A minibinder against an antitoxin SocA-like Panacea domain-containing protein

The surface our binder covers is a patch of helix and loop on an antitoxin SocA-like Panacea domain-containing protein from Cyanophyceae. A helical stretch displays a phenylalanine among mostly acidic neighbours, and nearby loops add tyrosines, lysines and more acids.

The target sequence is: MPIQFQFHPKKAVEAAAVLLKLHKKPMKYLGLVKMLYRADRLALERMDYPITGDNYLSMDYGPVLSRVYDLIKGKPIDNALPIWSEFISSPQDYGVELLKDPGNGELCAEEEDILQEVYKQFGELEPFRVAEWTDDLPEWQDPHGSAIPIPVEEILKNLGKSHEEITEIQQEAIREAYLDKVLND

The starting binder, 90 residues long, is: MSEEEKRRVAELGKILYAGAYAQIIIKGRAKGLSEEEIQRYLRVLDKVMGDPDYVERAAKYVMRGMPIDEIVEFVIESVKIADEKIRRAQ

In silico complex, binder last:
């Protein structure tokens, strides 16, 4: 069974806001999605659990967060776009900025630390250097102009997770999806 | 890299340079930057685009199908980052 996390729009907003606050100026959204991908990858490695719960795609310029990418572009994703657009601007010159502070109520301390660590490593690199880094990740496949899904299981295997660990992460994702459905219906 | 691919990278580099050059002037004037400030950014552009490894990186994404105007904006961002680093070092 494929591992499927639940996308939490407000948590994604708060994660993006950590990076945007540290940047203190409009950020090219290529950089934003790459840093969020790195942050989710680190969270999977350290916590067995992603920050955003997004789906991942191999695109021509590397891995992206599918739902975050669509939200940046102004595409509706369930009820997530109004939540996103309250706090994060539409693109201007391929950049976005924080419109107002969403707070940090959805992030734990470790998730904030991961986001700060990612910004320290990548936040001041030129955009093509950031993209080049993700091109070398083993889960990326050159889509030749399309988009190829990156299964969470492949990311976990590349991170060195055992079969038992991956199974346990899958069971937790299923439990979370059930709780999310019950609490939001 | 093939000779044909080297030629394409060089051609794309010229296109990206011309686009970034024009946009730095247009946007700089729209923001009220002095001609001296604009010329400073253009000198930094010359440094950034004078690095053949940088040009190859930028051209790679054009060849992968990323819109040229988006790549031009990322070149301008690279210029801003380089300018900031130069000013911090003084």

All structures and binding outcomes here are computed predictions, with no measurements behind them.

The binder meets this surface mainly through its third and fourth helices. We compare each variant with the template, meaning the best design so far, and every substitution is in the binder.

We begin with Ile81Phe, which reduces predicted binding. On the fourth helix, Ile81 rests against the target's Glu126. The larger ring also reaches target Glu124 and Leu125, and elsewhere binder Lys60 gains a salt bridge to target Glu132. These added contacts do not explain the loss, and we keep the starting template.

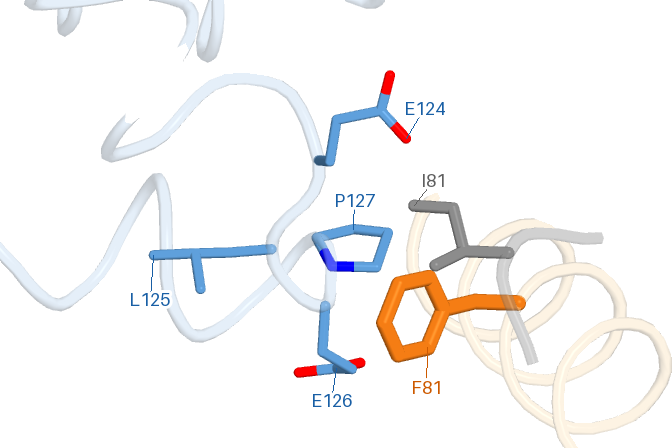
Ile81Phe is shown with the old side chain in gray, the new one in orange, and target Glu124, Leu125, Glu126 and Pro127 in blue. In every panel, a dashed line is a polar contact in that particular model; the description keeps to bonds found in a majority of the models.

With Glu73Val and Ile81Leu together, the modelled interaction gets weaker. Glu73, on the fourth helix, forms a salt bridge with target Lys28 and touches target Asp93 and Tyr94; valine keeps only the tyrosine contact. Leu81 meets target Glu126 as isoleucine does. The lost charge pair is a plausible cause, though the two substitutions cannot be separated, and both are dropped.

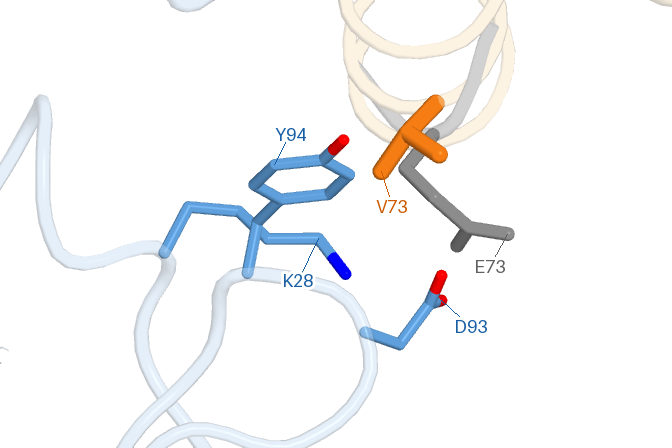
Glu73Val is shown beside target Lys28, Asp93 and Tyr94.

Arg57Trp is expected to hurt badly. From the third helix, Arg57 pairs with target Glu126 and lies against target Arg129 and Glu132. With tryptophan, the binder has no reliable modelled position, so we can only suspect that a bulky neutral ring is a poor replacement for a flexible positive chain. Arginine stays.

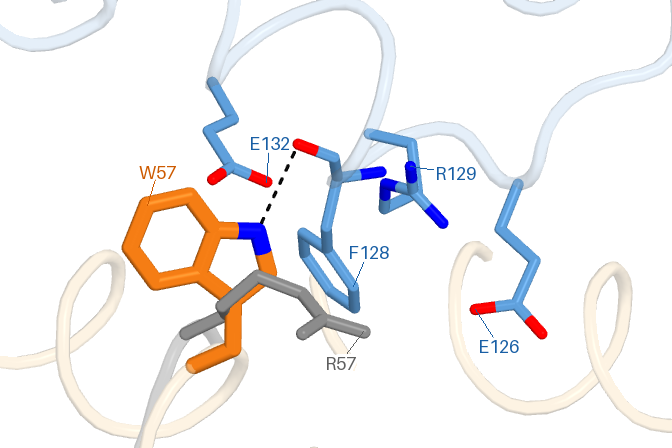
Arg57Trp appears among target Glu126, Phe128, Arg129 and Glu132.

Combining Lys27Ala with Met66Tyr reduces predicted binding. Alanine removes the first helix's salt bridge to target Asp93. In the loop between the third and fourth helices, Tyr66 keeps methionine's contact with target Tyr61 and adds a hydrogen bond to its backbone. That bond may not repay the lost bridge, but either substitution could be responsible, and we keep neither.

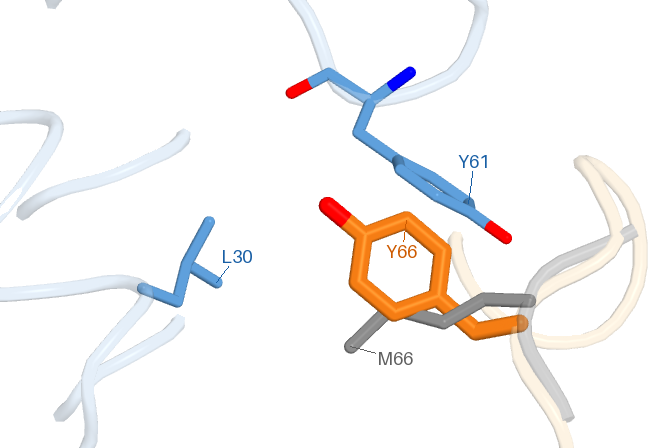
Met66Tyr is drawn with target Leu30 and Tyr61.

Tyr54Asn with Glu73Asn makes the modelled interaction much weaker. On the third helix, Tyr54 lies against target Glu126 and Phe128; asparagine keeps the latter contact and hydrogen-bonds to target Arg129. Asn73 offers target Lys28 a hydrogen bond in place of a salt bridge, while binder Arg57 switches from target Glu126 to Asp135. Both the missing ring and the disturbed charge pairs may matter. The template stands.

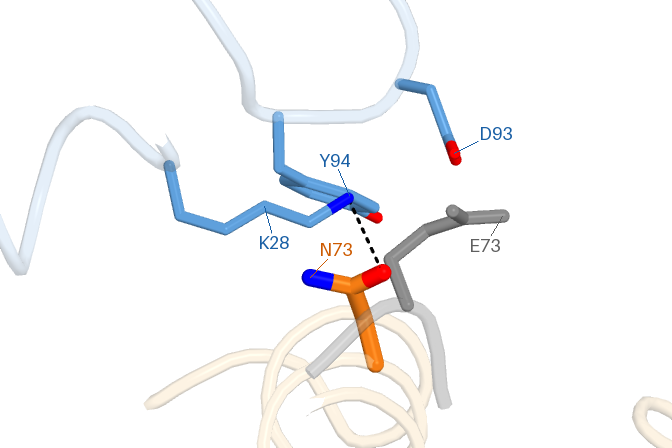
Glu73Asn is shown with target Lys28, Asp93 and Tyr94.

Next come Met49Phe and Tyr61Phe, and predicted binding is improved. Position 49, on the second helix, has no consistent target contact before or after. On the third helix, Phe61 still sits against the target's own Tyr61, Phe128 and Ala131, but gives up hydrogen bonds to target Asp135 and the Glu132 backbone. Binder Lys60 gains a salt bridge to that same Glu132. Perhaps the hydroxyl's bonds barely repay its removal from water, though an effect of Phe49 within the binder is also possible. Both substitutions enter the template.

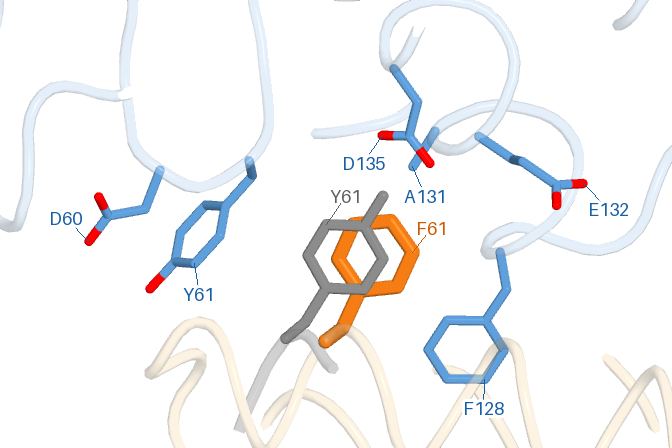
Tyr61Phe is shown amid target Asp60, Tyr61, Phe128, Ala131, Glu132 and Asp135.

Ala58Lys plus Lys60Arg, both on the third helix, is expected to hurt severely. In the template, Ala58 touches target Phe128, and Lys60 bridges to target Glu132 and Asp135. The variant cannot be placed with confidence. Arginine preserves the charge, so a long lysine crowding the target's ring seems the likelier problem, but neither is tested alone. We discard both.

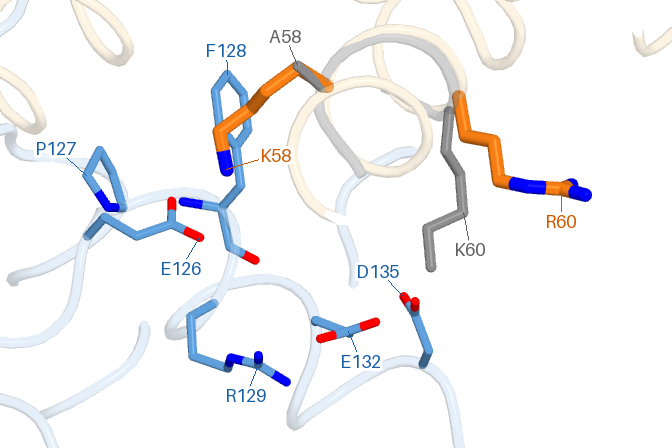
Ala58Lys and Lys60Arg are laid onto the template's pose, near target Phe128, Glu132 and Asp135.

Phe74Leu leaves predicted binding essentially unchanged. From the fourth helix, Phe74 contacts target Lys28, Leu30, Pro127 and Phe128, and leucine keeps all but Leu30. A smaller hydrophobic side chain apparently suffices here. The bridge from binder Lys60 to target Glu132 also disappears, suggesting that it is dispensable. The template keeps phenylalanine.

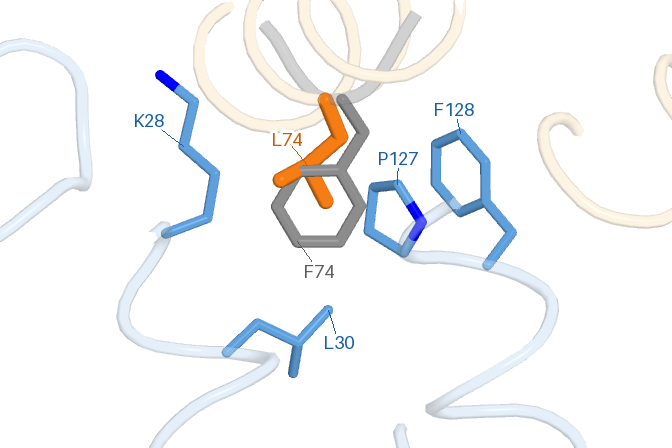
Phe74Leu is drawn with target Lys28, Leu30, Pro127 and Phe128.

With Glu70Phe, the modelled interaction gets far weaker. Glu70, on the fourth helix, leans on target Tyr94. The ring keeps that contact and reaches target Leu30, but binder Asp69 and Glu73 lose their packing against target Tyr94 and Asp93, respectively. The bulk may displace these neighbours, or the negative charge may itself be useful. We retain glutamate.

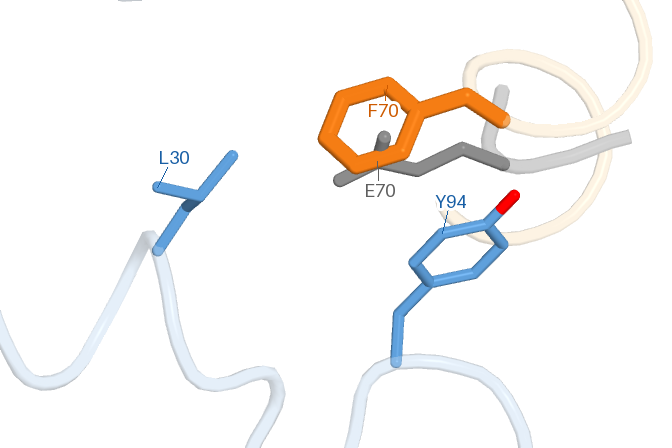
Glu70Phe appears beside target Leu30 and Tyr94.

Glu73His greatly reduces predicted binding. Histidine still touches target Asp93 and Tyr94, and even bonds to the Asp93 backbone, but the salt bridge with target Lys28 becomes a hydrogen bond. Valine, asparagine and now histidine all lose that bridge in variants that fare worse, and this time the substitution is alone. We can infer that the charge matters, and Glu73 remains.

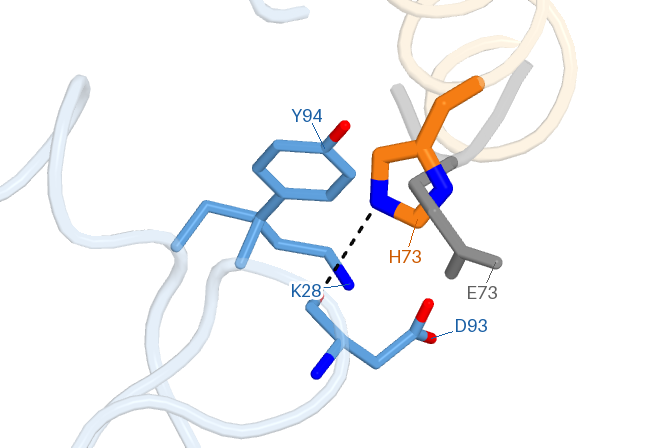
Glu73His is drawn with target Lys28, Asp93 and Tyr94.

Arg57Phe is expected to hurt a great deal. Phenylalanine cannot reproduce arginine's salt bridge to target Glu126, and no dependable arrangement of the complex emerges. Taken with the tryptophan result, this suggests that the site prefers a flexible positive chain to an aromatic ring, despite target Arg129 nearby. We keep the template.

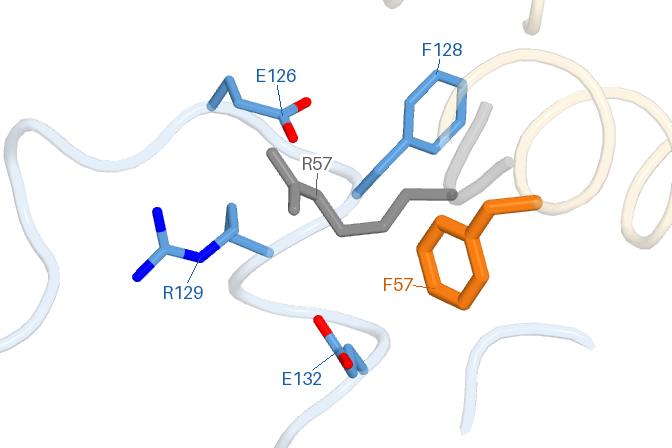
Arg57Phe is shown among target Glu126, Phe128, Arg129 and Glu132.

Under Phe61Leu, predicted binding is sharply reduced. Leucine holds on to target Phe128 but loses target Tyr61 and Ala131, and binder Lys60 loses its salt bridges. Being hydrophobic seems insufficient here; spanning these residues probably takes the breadth of a ring. Leucine is set aside.

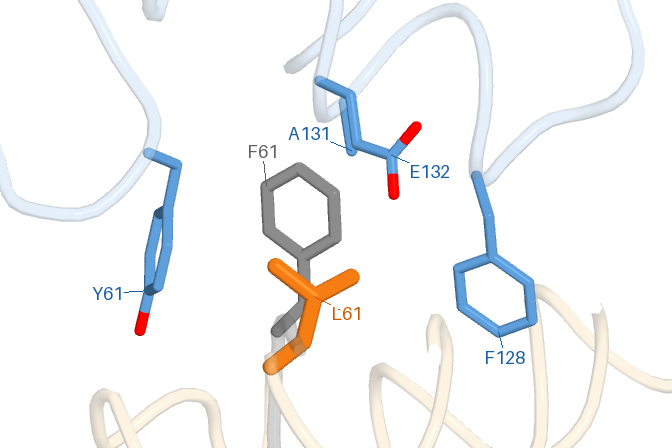
Phe61Leu appears with target Tyr61, Phe128, Ala131 and Glu132.

Glu70Lys makes the modelled interaction much weaker. Glutamate's contact with target Tyr94 gives way to a complex too uncertain to interpret. Since both a neutral ring and a positive chain do poorly, an acid may be preferred, although no salt bridge to the target explains why. Glu70 stays.

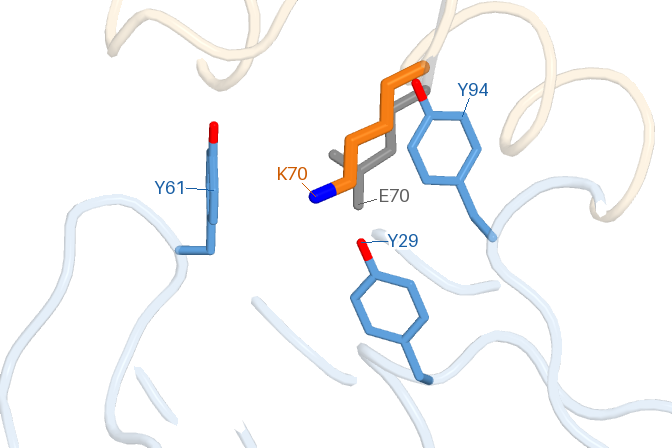
Glu70Lys is shown near target Tyr29, Tyr61 and Tyr94.

For Phe61Asn, predicted binding is greatly reduced. A small polar amide replaces the ring that meets target Tyr61, Phe128 and Ala131, and the binder's placement becomes unreliable. Like the leucine result, this points to a need for a broad aromatic face, so we hold on to Phe61.

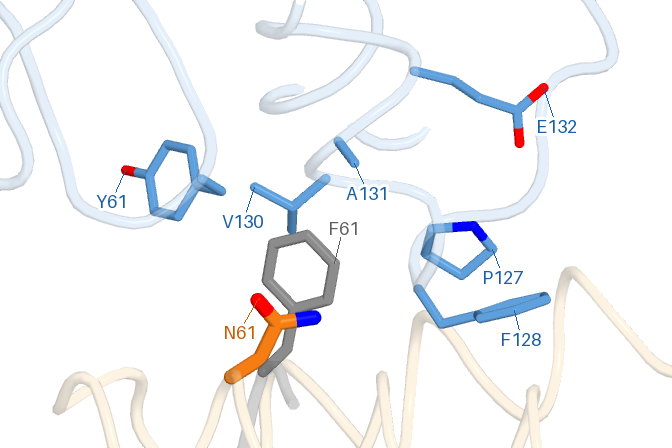
Phe61Asn is drawn with target Tyr61, Phe128, Ala131 and their neighbours.

Phe74Tyr is expected to help. The ring keeps its contacts with target Lys28, Leu30, Pro127 and Phe128 and now reaches target Tyr94 too. Where leucine shrinks the side chain to little effect, the hydroxyl extends it, and that reach may account for the gain, although no hydrogen bond from it to the target appears. Tyr74 joins the template.

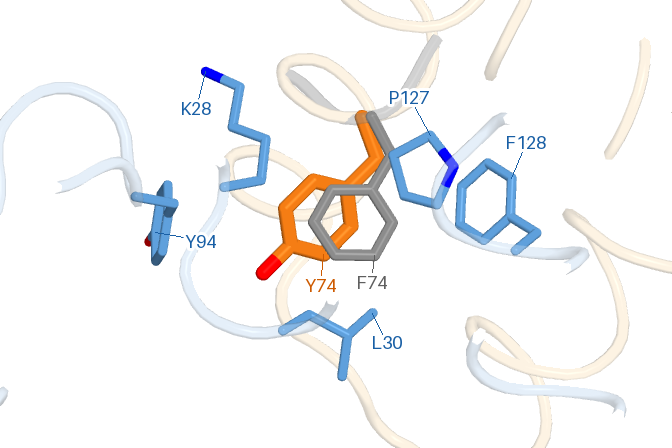
Phe74Tyr is shown amid target Lys28, Leu30, Tyr94, Pro127 and Phe128.

With Ile71Ala, the modelled interaction gets stronger. Both side chains touch target Phe128 from the fourth helix, and the new contacts arise elsewhere: binder Phe61 meets target Glu132, binder Arg64 meets target Trp140, and binder Met66 meets target Phe128. Trimming the branched side chain plausibly lets the surrounding surfaces settle closer. We carry Ala71 forward.

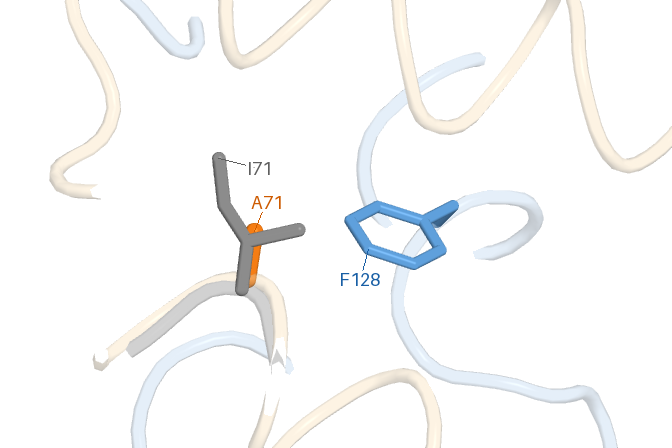
Ile71Ala is shown beside target Phe128.

The best design overall therefore combines Met49Phe, Tyr61Phe, Ile71Ala and Phe74Tyr. Its predicted binding is greatly improved over the start, and its interface is modelled with confidence.

Its sequence is: MSEEEKRRVAELGKILYAGAYAQIIIKGRAKGLSEEEIQRYLRVLDKVFGDPDYVERAAKFVMRGMPIDEAVEYVIESVKIADEKIRRAQ

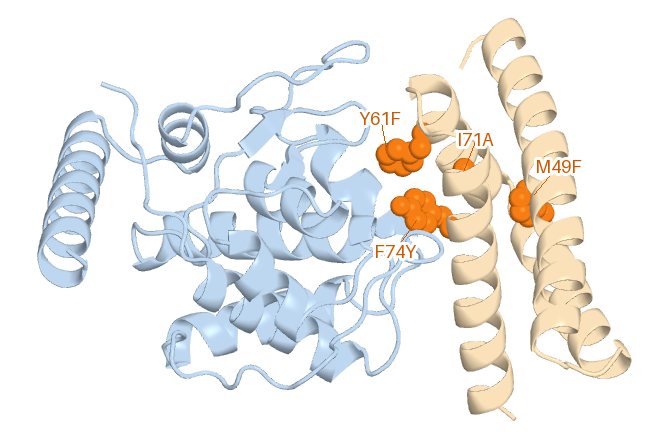
The whole final complex shows the target in pale blue and the binder in pale orange, with side chains that differ from the start as orange spheres.

So what does this target want? The predictions favor a close hydrophobic fit around its Phe128, with small alanines at binder positions 58 and 71 and an aromatic ring at 61. At binder position 74, leucine does about as well as phenylalanine, but tyrosine does best. Binder Tyr54 also lines this patch, though neither it nor Ala58 is tested alone, and the contribution of Phe49 remains unknown.

Around that centre, the predictions favor keeping the charged residues: binder Arg57 facing target Glu126, binder Glu73 facing target Lys28, and binder Glu70 beside target Tyr94. They disfavor aromatic rings at binder positions 57, 70 and 81, lysine at 70 and probably at 58, neutral replacements at 73, and loss of the ring at 61. Extra contacts alone are a poor guide on this surface, where a larger side chain can touch more of the target and still reduce predicted binding.